# Design review: an antibody Fv against archaeal ribosomal protein eL33

The starting design was an antibody Fv modelled against eL33, a protein of the archaeal large ribosomal subunit.

Starting design: VH: EVQLVQSGAEVKKPGESLKISCKGSGYNVKSSRLSWVRQMPGKGLEWMGFIIFKRNVINYAPSFQGQVTISADKSISTAYLQWSSLKASDTAMYYCARLRYYGPGSPDYSWGQGTLVTVSS VL: DIQMTQSPSSLSASVGDRVTITCRASQSISDYLAWYQQKPGKAPKLLIYAGSSLLSGVPSRFSGSGSGTDFTLTISSLQPEDFATYYCQQLDELPFTFGQGTKVEIK

Target: MKGIILNYARGKHNQRNHHMLIEIEGVKSREEASRFIGRKVIWKSKTGKKIMGKIVKPHGEKGVVRARFDIGLPGQALGDEVLIR

Co-folded model of the target and the binder:
Amino acid sequence: MKGIILNYARGKHNQRNHHMLIEIEGVKSREEASRFIGRKVIWKSKTGKKIMGKIVKPHGEKGVVRARFDIGLPGQALGDEVLIR
Amino acid sequence: EVQLVQSGAEVKKPGESLKISCKGSGYNVKSSRLSWVRQMPGKGLEWMGFIIFKRNVINYAPSFQGQVTISADKSISTAYLQWSSLKASDTAMYYCARLRYYGPGSPDYSWGQGTLVTVSS
Amino acid sequence: DIQMTQSPSSLSASVGDRVTITCRASQSISDYLAWYQQKPGKAPKLLIYAGSSLLSGVPSRFSGSGSGTDFTLTISSLQPEDFATYYCQQLDELPFTFGQGTKVEIK
């Protein structure tokens, strides 16, 4: 299952980049999105680094969720795909 | 191979509106992001902001927030940069660019050819 | 915003010279840095990404090094086609700021 990193979830000083908004492919409602709470998300860098996170809650009424990553993602990750397990 | 083709050069007067375009082809542009970069005559490169096509999510550089509008129509793989009221100081070359260097595989990047915007009385 | 300071702003060099350009970030950006070459009237070209990764098709005389705040672009033996302006860009934190550029001119 794949998702797209859309934006930072909080703050304007990048200290909030542990939390990201992710649109889940094929998910169209908050109810569907809620079923993903607790699932792992993986961002993989070009150099093979993996940054892991978890889906923590739905965001809005569509297929967007908030995920918390173990390490803050670089701004370059915005618009990248993530793997959802 | 990904190509970004920008709209042609523009000569405008202060106060006029303008919308320039950047059309992508080749790669799956529906999942990509597109940056706009300004270069004033004889000056360096300035990152203006980007749009993520999936949900039209826009991030502006602070100095460009409220000065321009970035938008897109993903059905035709096209991004736009728009002014409601041009100033002489908007005279510059404007590039669109895909600047994706982090992710699996080779870097996925391309630059449009540029759109020269001239704003003079 | 992360300030990117390039040094020098310009330099003159001869064909065959070793050229070194530095880029300093105002805070750590890990390795999220790219180097570009730009010739007059042309769009920039990517040379180096991730601080040190050479883009396929870029001549091996170009190399990048550094991590954190201090980054270096090196041209081991300058060629006639290398006279251009070089920019660094950080891609760690919005806005994705560029350095002010380094113009490399023929001596």

HC and LC mark the binder's heavy and light chains, each numbered sequentially rather than by an antibody scheme. In CDR-H2, HC Phe50, Ile52 and Val57 covered a hydrophobic patch around target Leu6 and Leu78, while HC Arg55 paired with target Glu23. CDR-L3 made backbone hydrogen bonds to a short helix at target Gly75 and Gln76, and CDR-H3 reached target Trp43, Lys46 and Asp80.

All structures and outcomes were computed, with each ranking decided by a predicted interface and not by an experiment. Each mutant was made from, and compared with, the best design so far, called the current lead.

## 1. HC Phe50 and HC Val57

HC phenylalanine 50 was changed to glycine and HC valine 57 to isoleucine. The phenylalanine had rested on target Leu78, and the valine on target Leu6 and Asn7. Predicted affinity was lower.

HC Ile57 kept the valine's partners and HC Lys54 gained a salt bridge to target Glu23, but HC Gly50 made no lasting contact and HC Arg33 lost its hold on target Gln76. Removing the ring probably left a hollow, although the replacements were not tested separately.

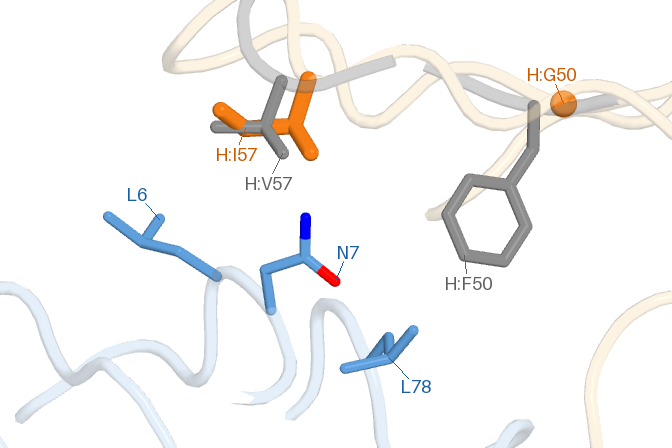
HC valine 57 to isoleucine and HC phenylalanine 50 to glycine, with old side chains in gray, new in orange, and target Leu6, Asn7 and Leu78 in blue. Each close-up shows one of several predicted models, with close polar atoms joined by dashes; the text follows the consensus of the predictions, so the two can differ.

## 2. HC Gly105 and LC Leu94

This mutant combined HC glycine 105 to proline with LC leucine 94 to glutamate. The glycine's backbone had hydrogen-bonded to target Lys46, and the leucine had grazed target Tyr8 and Leu78. It ranked far lower, leaving the starting design as the current lead.

The Fv could not be placed reliably, so no new contacts could be read. Proline may have restricted the loop, or glutamate may have put a charge too near a nonpolar surface.

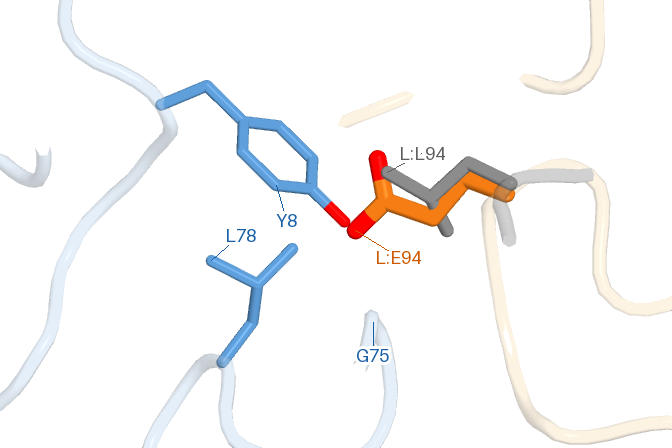
LC leucine 94 to glutamate, overlaid on the earlier design's pose, with target Tyr8, Gly75 and Leu78.

## 3. LC Leu91

The sole replacement was LC leucine 91 to glycine. The leucine had leaned against target Gln76 and shared a backbone hydrogen bond with it. Predicted affinity was higher, and this mutant became the current lead.

The backbone bond survived, and LC Phe96 now also met target Gln76. The useful part of position 91 thus seemed to be its main chain, and removing the side chain may have let the helix settle against the neighbouring ring.

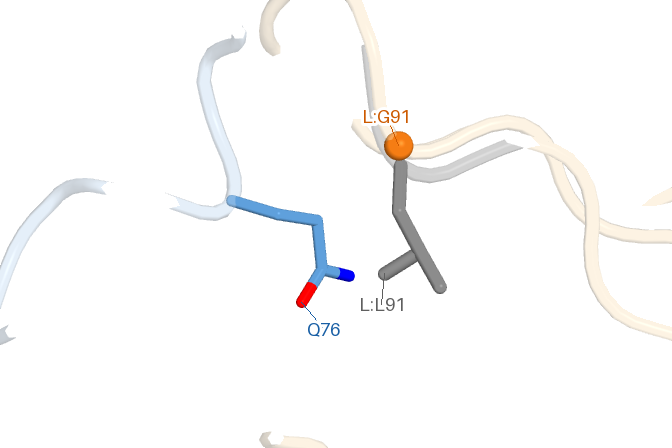
LC leucine 91 to glycine, beside target Gln76.

## 4. LC Tyr32 and LC Gly91

LC tyrosine 32 went to arginine, and LC glycine 91 back to leucine. The tyrosine had covered target Pro74 and hydrogen-bonded to target Lys49, while the glycine had bonded to the backbone of target Gln76. The pair ranked far lower.

No trustworthy binding arrangement emerged. Because the starting design had accommodated LC Leu91, suspicion fell mainly on the arginine, which removed an aromatic face and would bring positive charge near target Lys49.

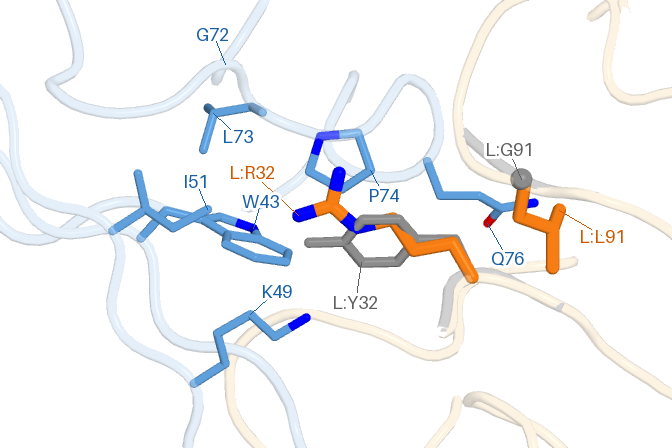
LC tyrosine 32 to arginine and LC glycine 91 to leucine, overlaid on the earlier design's pose, with target residues including Trp43, Lys49, Pro74 and Gln76.

## 5. LC Asp92 and LC Phe96

The replacements were LC aspartate 92 to threonine and LC phenylalanine 96 to leucine. The aspartate had shared a backbone hydrogen bond with target Gly75, and the ring had lain across target Gly75 and Gln76. Predicted affinity came out lower.

LC Thr92 preserved the backbone bond. LC Leu96 reached only target Gln76, while LC Leu94 picked up target Gly75, and HC Arg33 lost a hydrogen bond to target Gln76. Leucine plausibly covered the helix less well than a flat ring, though threonine may have contributed.

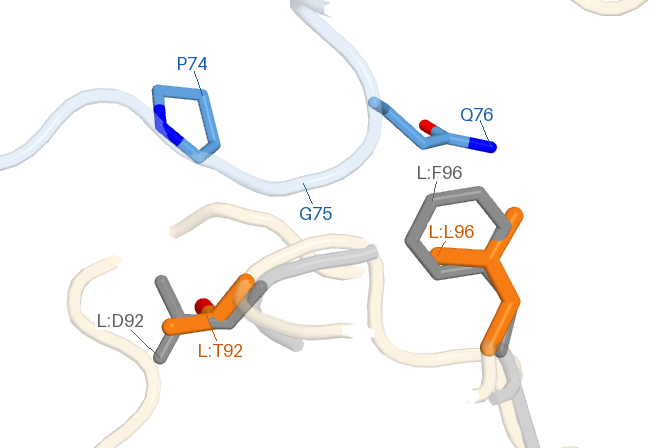
LC aspartate 92 to threonine and LC phenylalanine 96 to leucine, with target Pro74, Gly75 and Gln76.

## 6. HC Ile52

HC isoleucine 52, which had nestled among target Leu6, Leu78 and Gly79, was changed to aspartate. The mutant ranked lower than the current lead.

The aspartate only skimmed target Leu78 and Gly79. Its neighbours loosened too: HC Phe50 left target Leu78, HC Lys54 left target Glu23, and HC Arg33 lost a hydrogen bond to target Gln76. A carboxylate is costly to remove from water, and this hydrophobic patch apparently offered little in return.

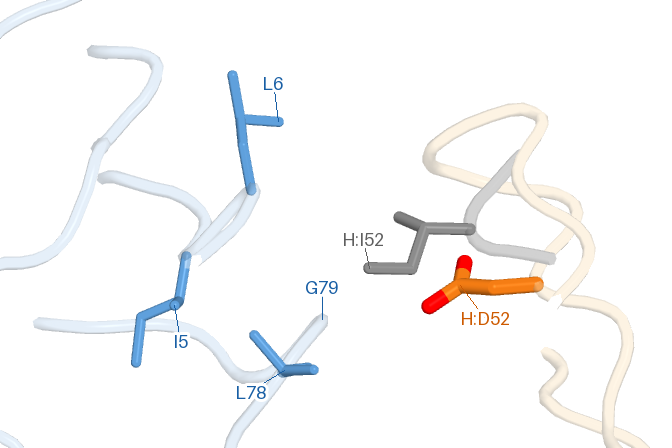
HC isoleucine 52 to aspartate, with target Ile5, Leu6, Leu78 and Gly79.

## 7. LC Gly51 and LC Asp92

LC glycine 51 to alanine was paired with LC aspartate 92 to asparagine. The glycine had no persistent target contact, and the aspartate had its backbone bond to target Gly75. The ranking was essentially unchanged, and neither replacement was kept.

LC Asn92 made the same bond. HC Arg100 gained a hydrogen bond to the backbone of target Gly79, and LC Tyr49 met target Lys46. In this setting, the charge at position 92 seemed to matter little.

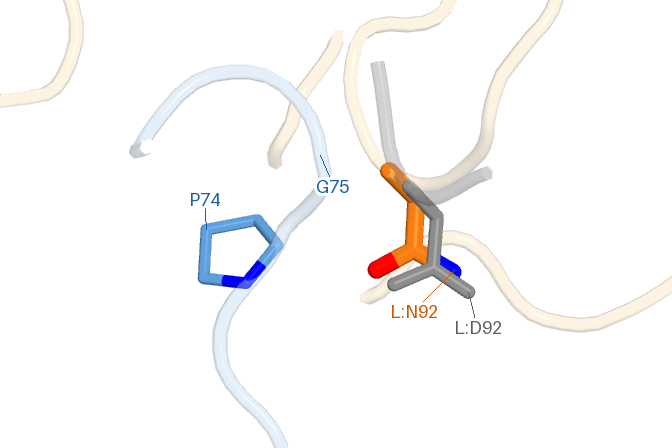
LC aspartate 92 to asparagine, with target Pro74 and Gly75.

## 8. HC Asn59 and LC Ala50

HC asparagine 59 was changed to leucine and LC alanine 50 to serine. Both had made only glancing contact, the asparagine with target Asn7 and Leu78 and the alanine with target Thr47. The result was a lower predicted affinity.

The new side chains brushed the same residues, and LC Tyr49 gained contact with target Lys46. These contacts did not explain the decline.

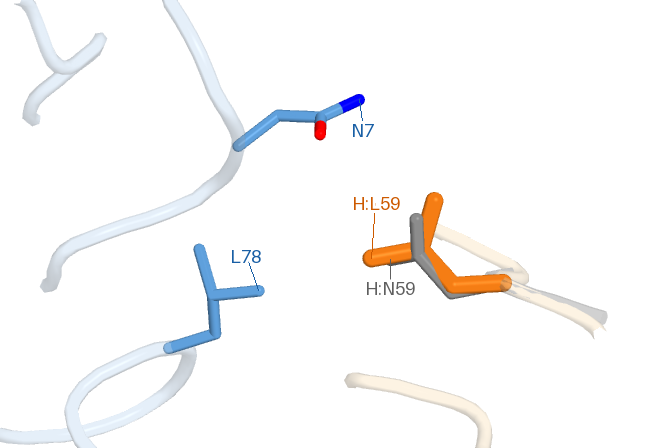
HC asparagine 59 to leucine, with target Asn7 and Leu78.

## 9. HC Pro104 and HC Ser106

In CDR-H3, HC proline 104 went to serine and HC serine 106 to glycine. The proline had sat against target Asp80 and Glu81, and the serine's backbone had hydrogen-bonded to target Lys46. This mutant ranked higher and became the current lead.

Neither new residue held a stable contact. LC Tyr32 gained target Gln76 and LC Tyr49 gained target Lys46. Meanwhile HC Arg100 lost its salt bridge to target Asp80, HC Tyr102 left target Trp43, and HC Arg33 lost a hydrogen bond to target Gln76. A more flexible loop may have let the light chain seat better, but the contacts alone did not account for the gain.

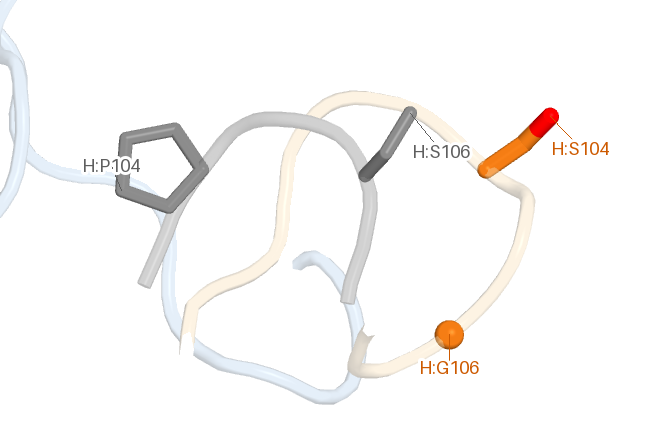
HC proline 104 to serine and HC serine 106 to glycine, with the old binder overlaid on the new pose and no target residue near enough to draw.

## 10. LC Asp92 and LC Phe96

This mutant took LC aspartate 92 to methionine and LC phenylalanine 96 to tyrosine. In the current lead, the aspartate had a salt bridge to target Arg16 besides its backbone bond to target Gly75, and the ring covered target Gly75 and Gln76. Predicted affinity was far lower.

LC Met92 kept the backbone bond and touched target Pro74, but the salt bridge vanished and LC Leu94 lost target Gln15. LC Tyr96 hydrogen-bonded to the backbone of target Gly75 and Gln76, and the heavy chain also gained polar contacts. These additions presumably could not offset the lost charge pair or the cost of accommodating a hydroxyl.

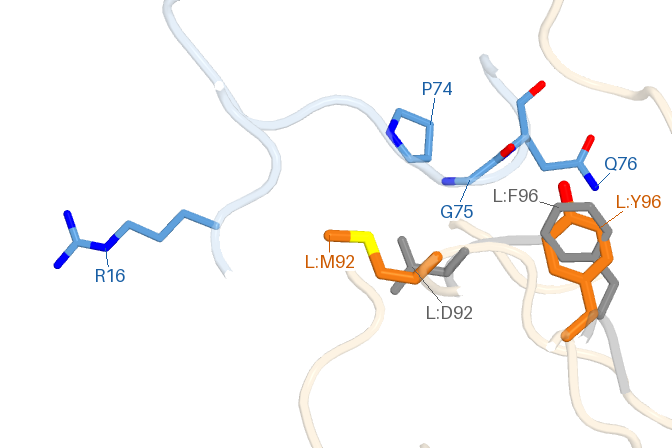
LC aspartate 92 to methionine and LC phenylalanine 96 to tyrosine, with target Arg16, Pro74, Gly75 and Gln76.

## 11. HC Val57 and LC Asp92

HC valine 57 to threonine accompanied LC aspartate 92 to asparagine. The valine had touched target Leu6, and the aspartate target Arg16 and Gly75. Together they ranked far lower.

HC Thr57 shifted to target Asn7, and HC Ile52 also lost target Leu6. LC Asn92 retained the backbone bond without the salt bridge, and new CDR-H3 contacts did not compensate. Asparagine had been tolerated in mutant 7, when there was no such bridge to lose, so its cost may have depended on context. Uncovering target Leu6 was an equally plausible cause.

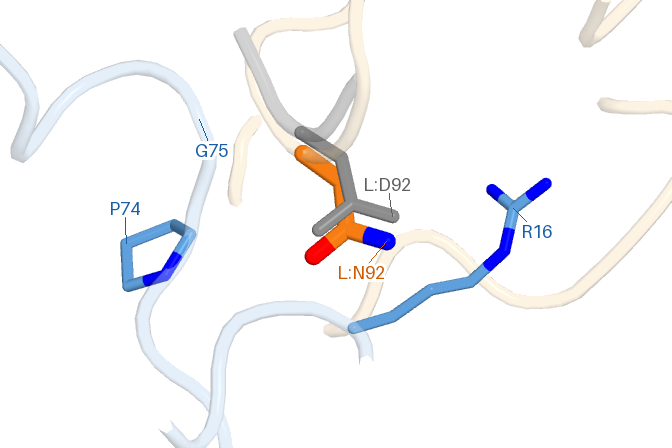
LC aspartate 92 to asparagine, with target Arg16, Pro74 and Gly75.

## 12. HC Ile52 and LC Phe96

HC isoleucine 52 was changed to tyrosine and LC phenylalanine 96 to serine. The isoleucine had contacted target Leu6, Leu78 and Gly79, and the phenylalanine target Gly75 and Gln76. A far lower predicted affinity followed.

HC Tyr52 missed target Leu78, HC Val57 left target Leu6, and LC Ser96 made no sustained contact. Despite new polar bonds elsewhere, packing probably suffered at both sites, from too much bulk at one and too little at the other.

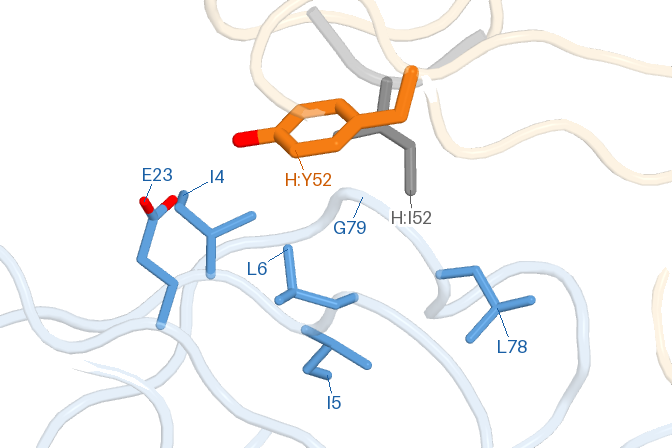
HC isoleucine 52 to tyrosine, with target residues including Leu6, Glu23, Leu78 and Gly79.

## 13. HC Asn59

HC asparagine 59 to leucine was now tried alone. The asparagine had lightly brushed target Asn7 and Lys12. The mutant ranked far lower.

Leucine made only faint contact with target Asn7 and Leu78. At target Gln76, HC Tyr102 took over from LC Tyr32, and HC Ser104 gained a backbone bond to target Lys44. These shifts did not explain so large a drop, but together with mutant 8 the result suggested that this peripheral position suited a polar residue.

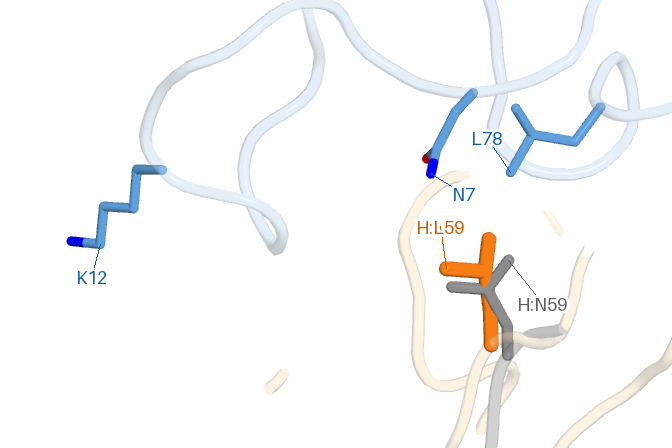
HC asparagine 59 to leucine, with target Asn7, Lys12 and Leu78.

## 14. HC Lys54 and LC Tyr32

The replacements were HC lysine 54 to arginine and LC tyrosine 32 to tryptophan. The lysine had lain along target Glu23, and the tyrosine against target Pro74 and Gln76. Predicted affinity was lower than the current lead's.

HC Arg54 added a salt bridge to target Glu23. LC Trp32 kept target Pro74 but traded target Gln76 for Trp43, and LC Leu94 no longer rested on target Gln15. The larger ring may have displaced the light chain, though neither replacement was isolated.

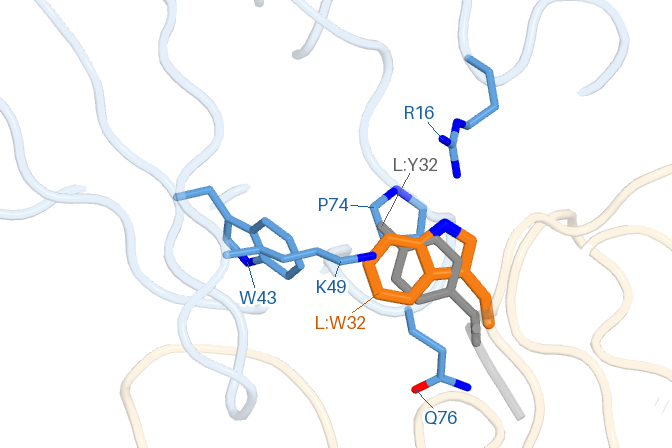
LC tyrosine 32 to tryptophan, with target Arg16, Trp43, Lys49, Pro74 and Gln76.

## 15. HC Lys54 and LC Leu55

HC lysine 54 went to serine and LC leucine 55 to glutamine. The lysine had rested on target Glu23, while the leucine had no regular target partner. Predicted affinity was higher, and both replacements entered the current lead.

HC Ser54 hydrogen-bonded to target Glu23, LC Gln55 hydrogen-bonded to target Lys46, and HC Tyr101 met target Gln76. Each new side chain offered a neutral polar partner to a charged residue, and either or both could have supplied the gain.

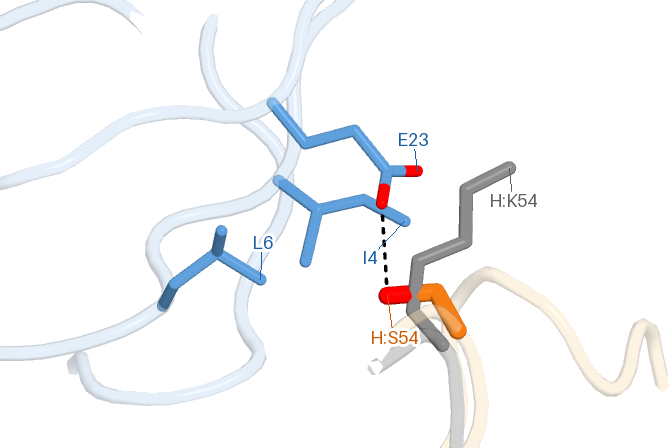
HC lysine 54 to serine, with target Ile4, Leu6 and Glu23.

## 16. LC Ile29

LC isoleucine 29, which had no consistent target contact, was changed to valine. The mutant ranked about level and was not carried forward.

Valine likewise stayed off the target, although LC Leu94 lost contact with target Leu78. Such a small trim away from the interface probably changed little.

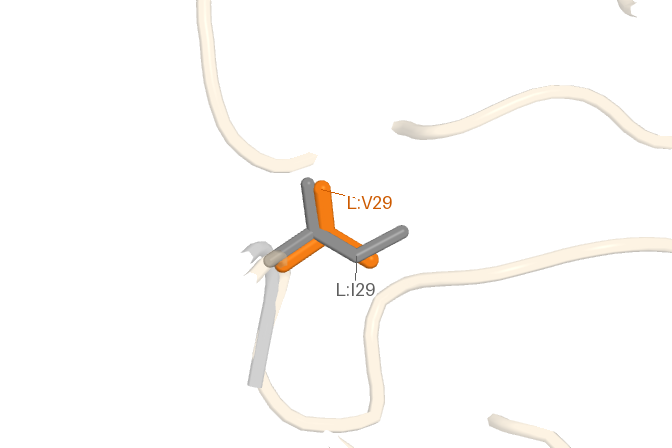
LC isoleucine 29 to valine, with no target residue near enough to draw.

## The resulting design and what the predictions favored

The best design was mutant 15, which ranked far higher than the start and had a confidently predicted interface. It carried HC Ser54, Ser104 and Gly106, with LC Gln55 and Gly91.

Final design: VH: EVQLVQSGAEVKKPGESLKISCKGSGYNVKSSRLSWVRQMPGKGLEWMGFIIFSRNVINYAPSFQGQVTISADKSISTAYLQWSSLKASDTAMYYCARLRYYGSGGPDYSWGQGTLVTVSS VL: DIQMTQSPSSLSASVGDRVTITCRASQSISDYLAWYQQKPGKAPKLLIYAGSSLQSGVPSRFSGSGSGTDFTLTISSLQPEDFATYYCQQGDELPFTFGQGTKVEIK

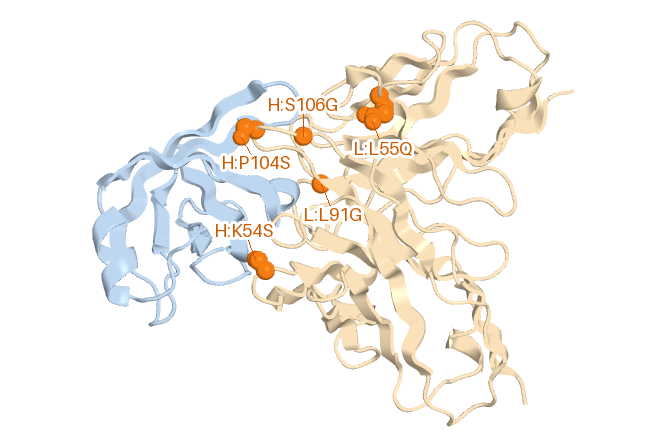
The whole final complex, with the target in pale blue, the binder in pale orange, and side chains that differ from the start as orange spheres.

The predictions favored hydrophobic cover over target Leu6 and Leu78, supplied by HC Phe50, Ile52 and Val57. Along target Pro74 to Gln76, they favored the rings of LC Tyr32 and Phe96, glycine at LC 91, and backbone hydrogen bonds from LC 91, LC 92 and the side chain of HC Arg33.

Around that core, the favored design matched charges: LC Asp92 with target Arg16, LC Asp31 with target Lys49, and HC Arg55 with target Glu23. Neutral polar residues at HC 54 and LC 55 were favored as a pair, as were small, flexible residues at HC 104 and 106.

The clearest things to avoid were aspartate at HC 52, leucine at HC 59 and arginine at LC 32. Every mutant that replaced LC Phe96 also ranked lower, though each carried a second replacement. Extra hydrogen bonds or salt bridges did not rescue predicted affinity in mutants that disturbed the hydrophobic patch or replaced those rings.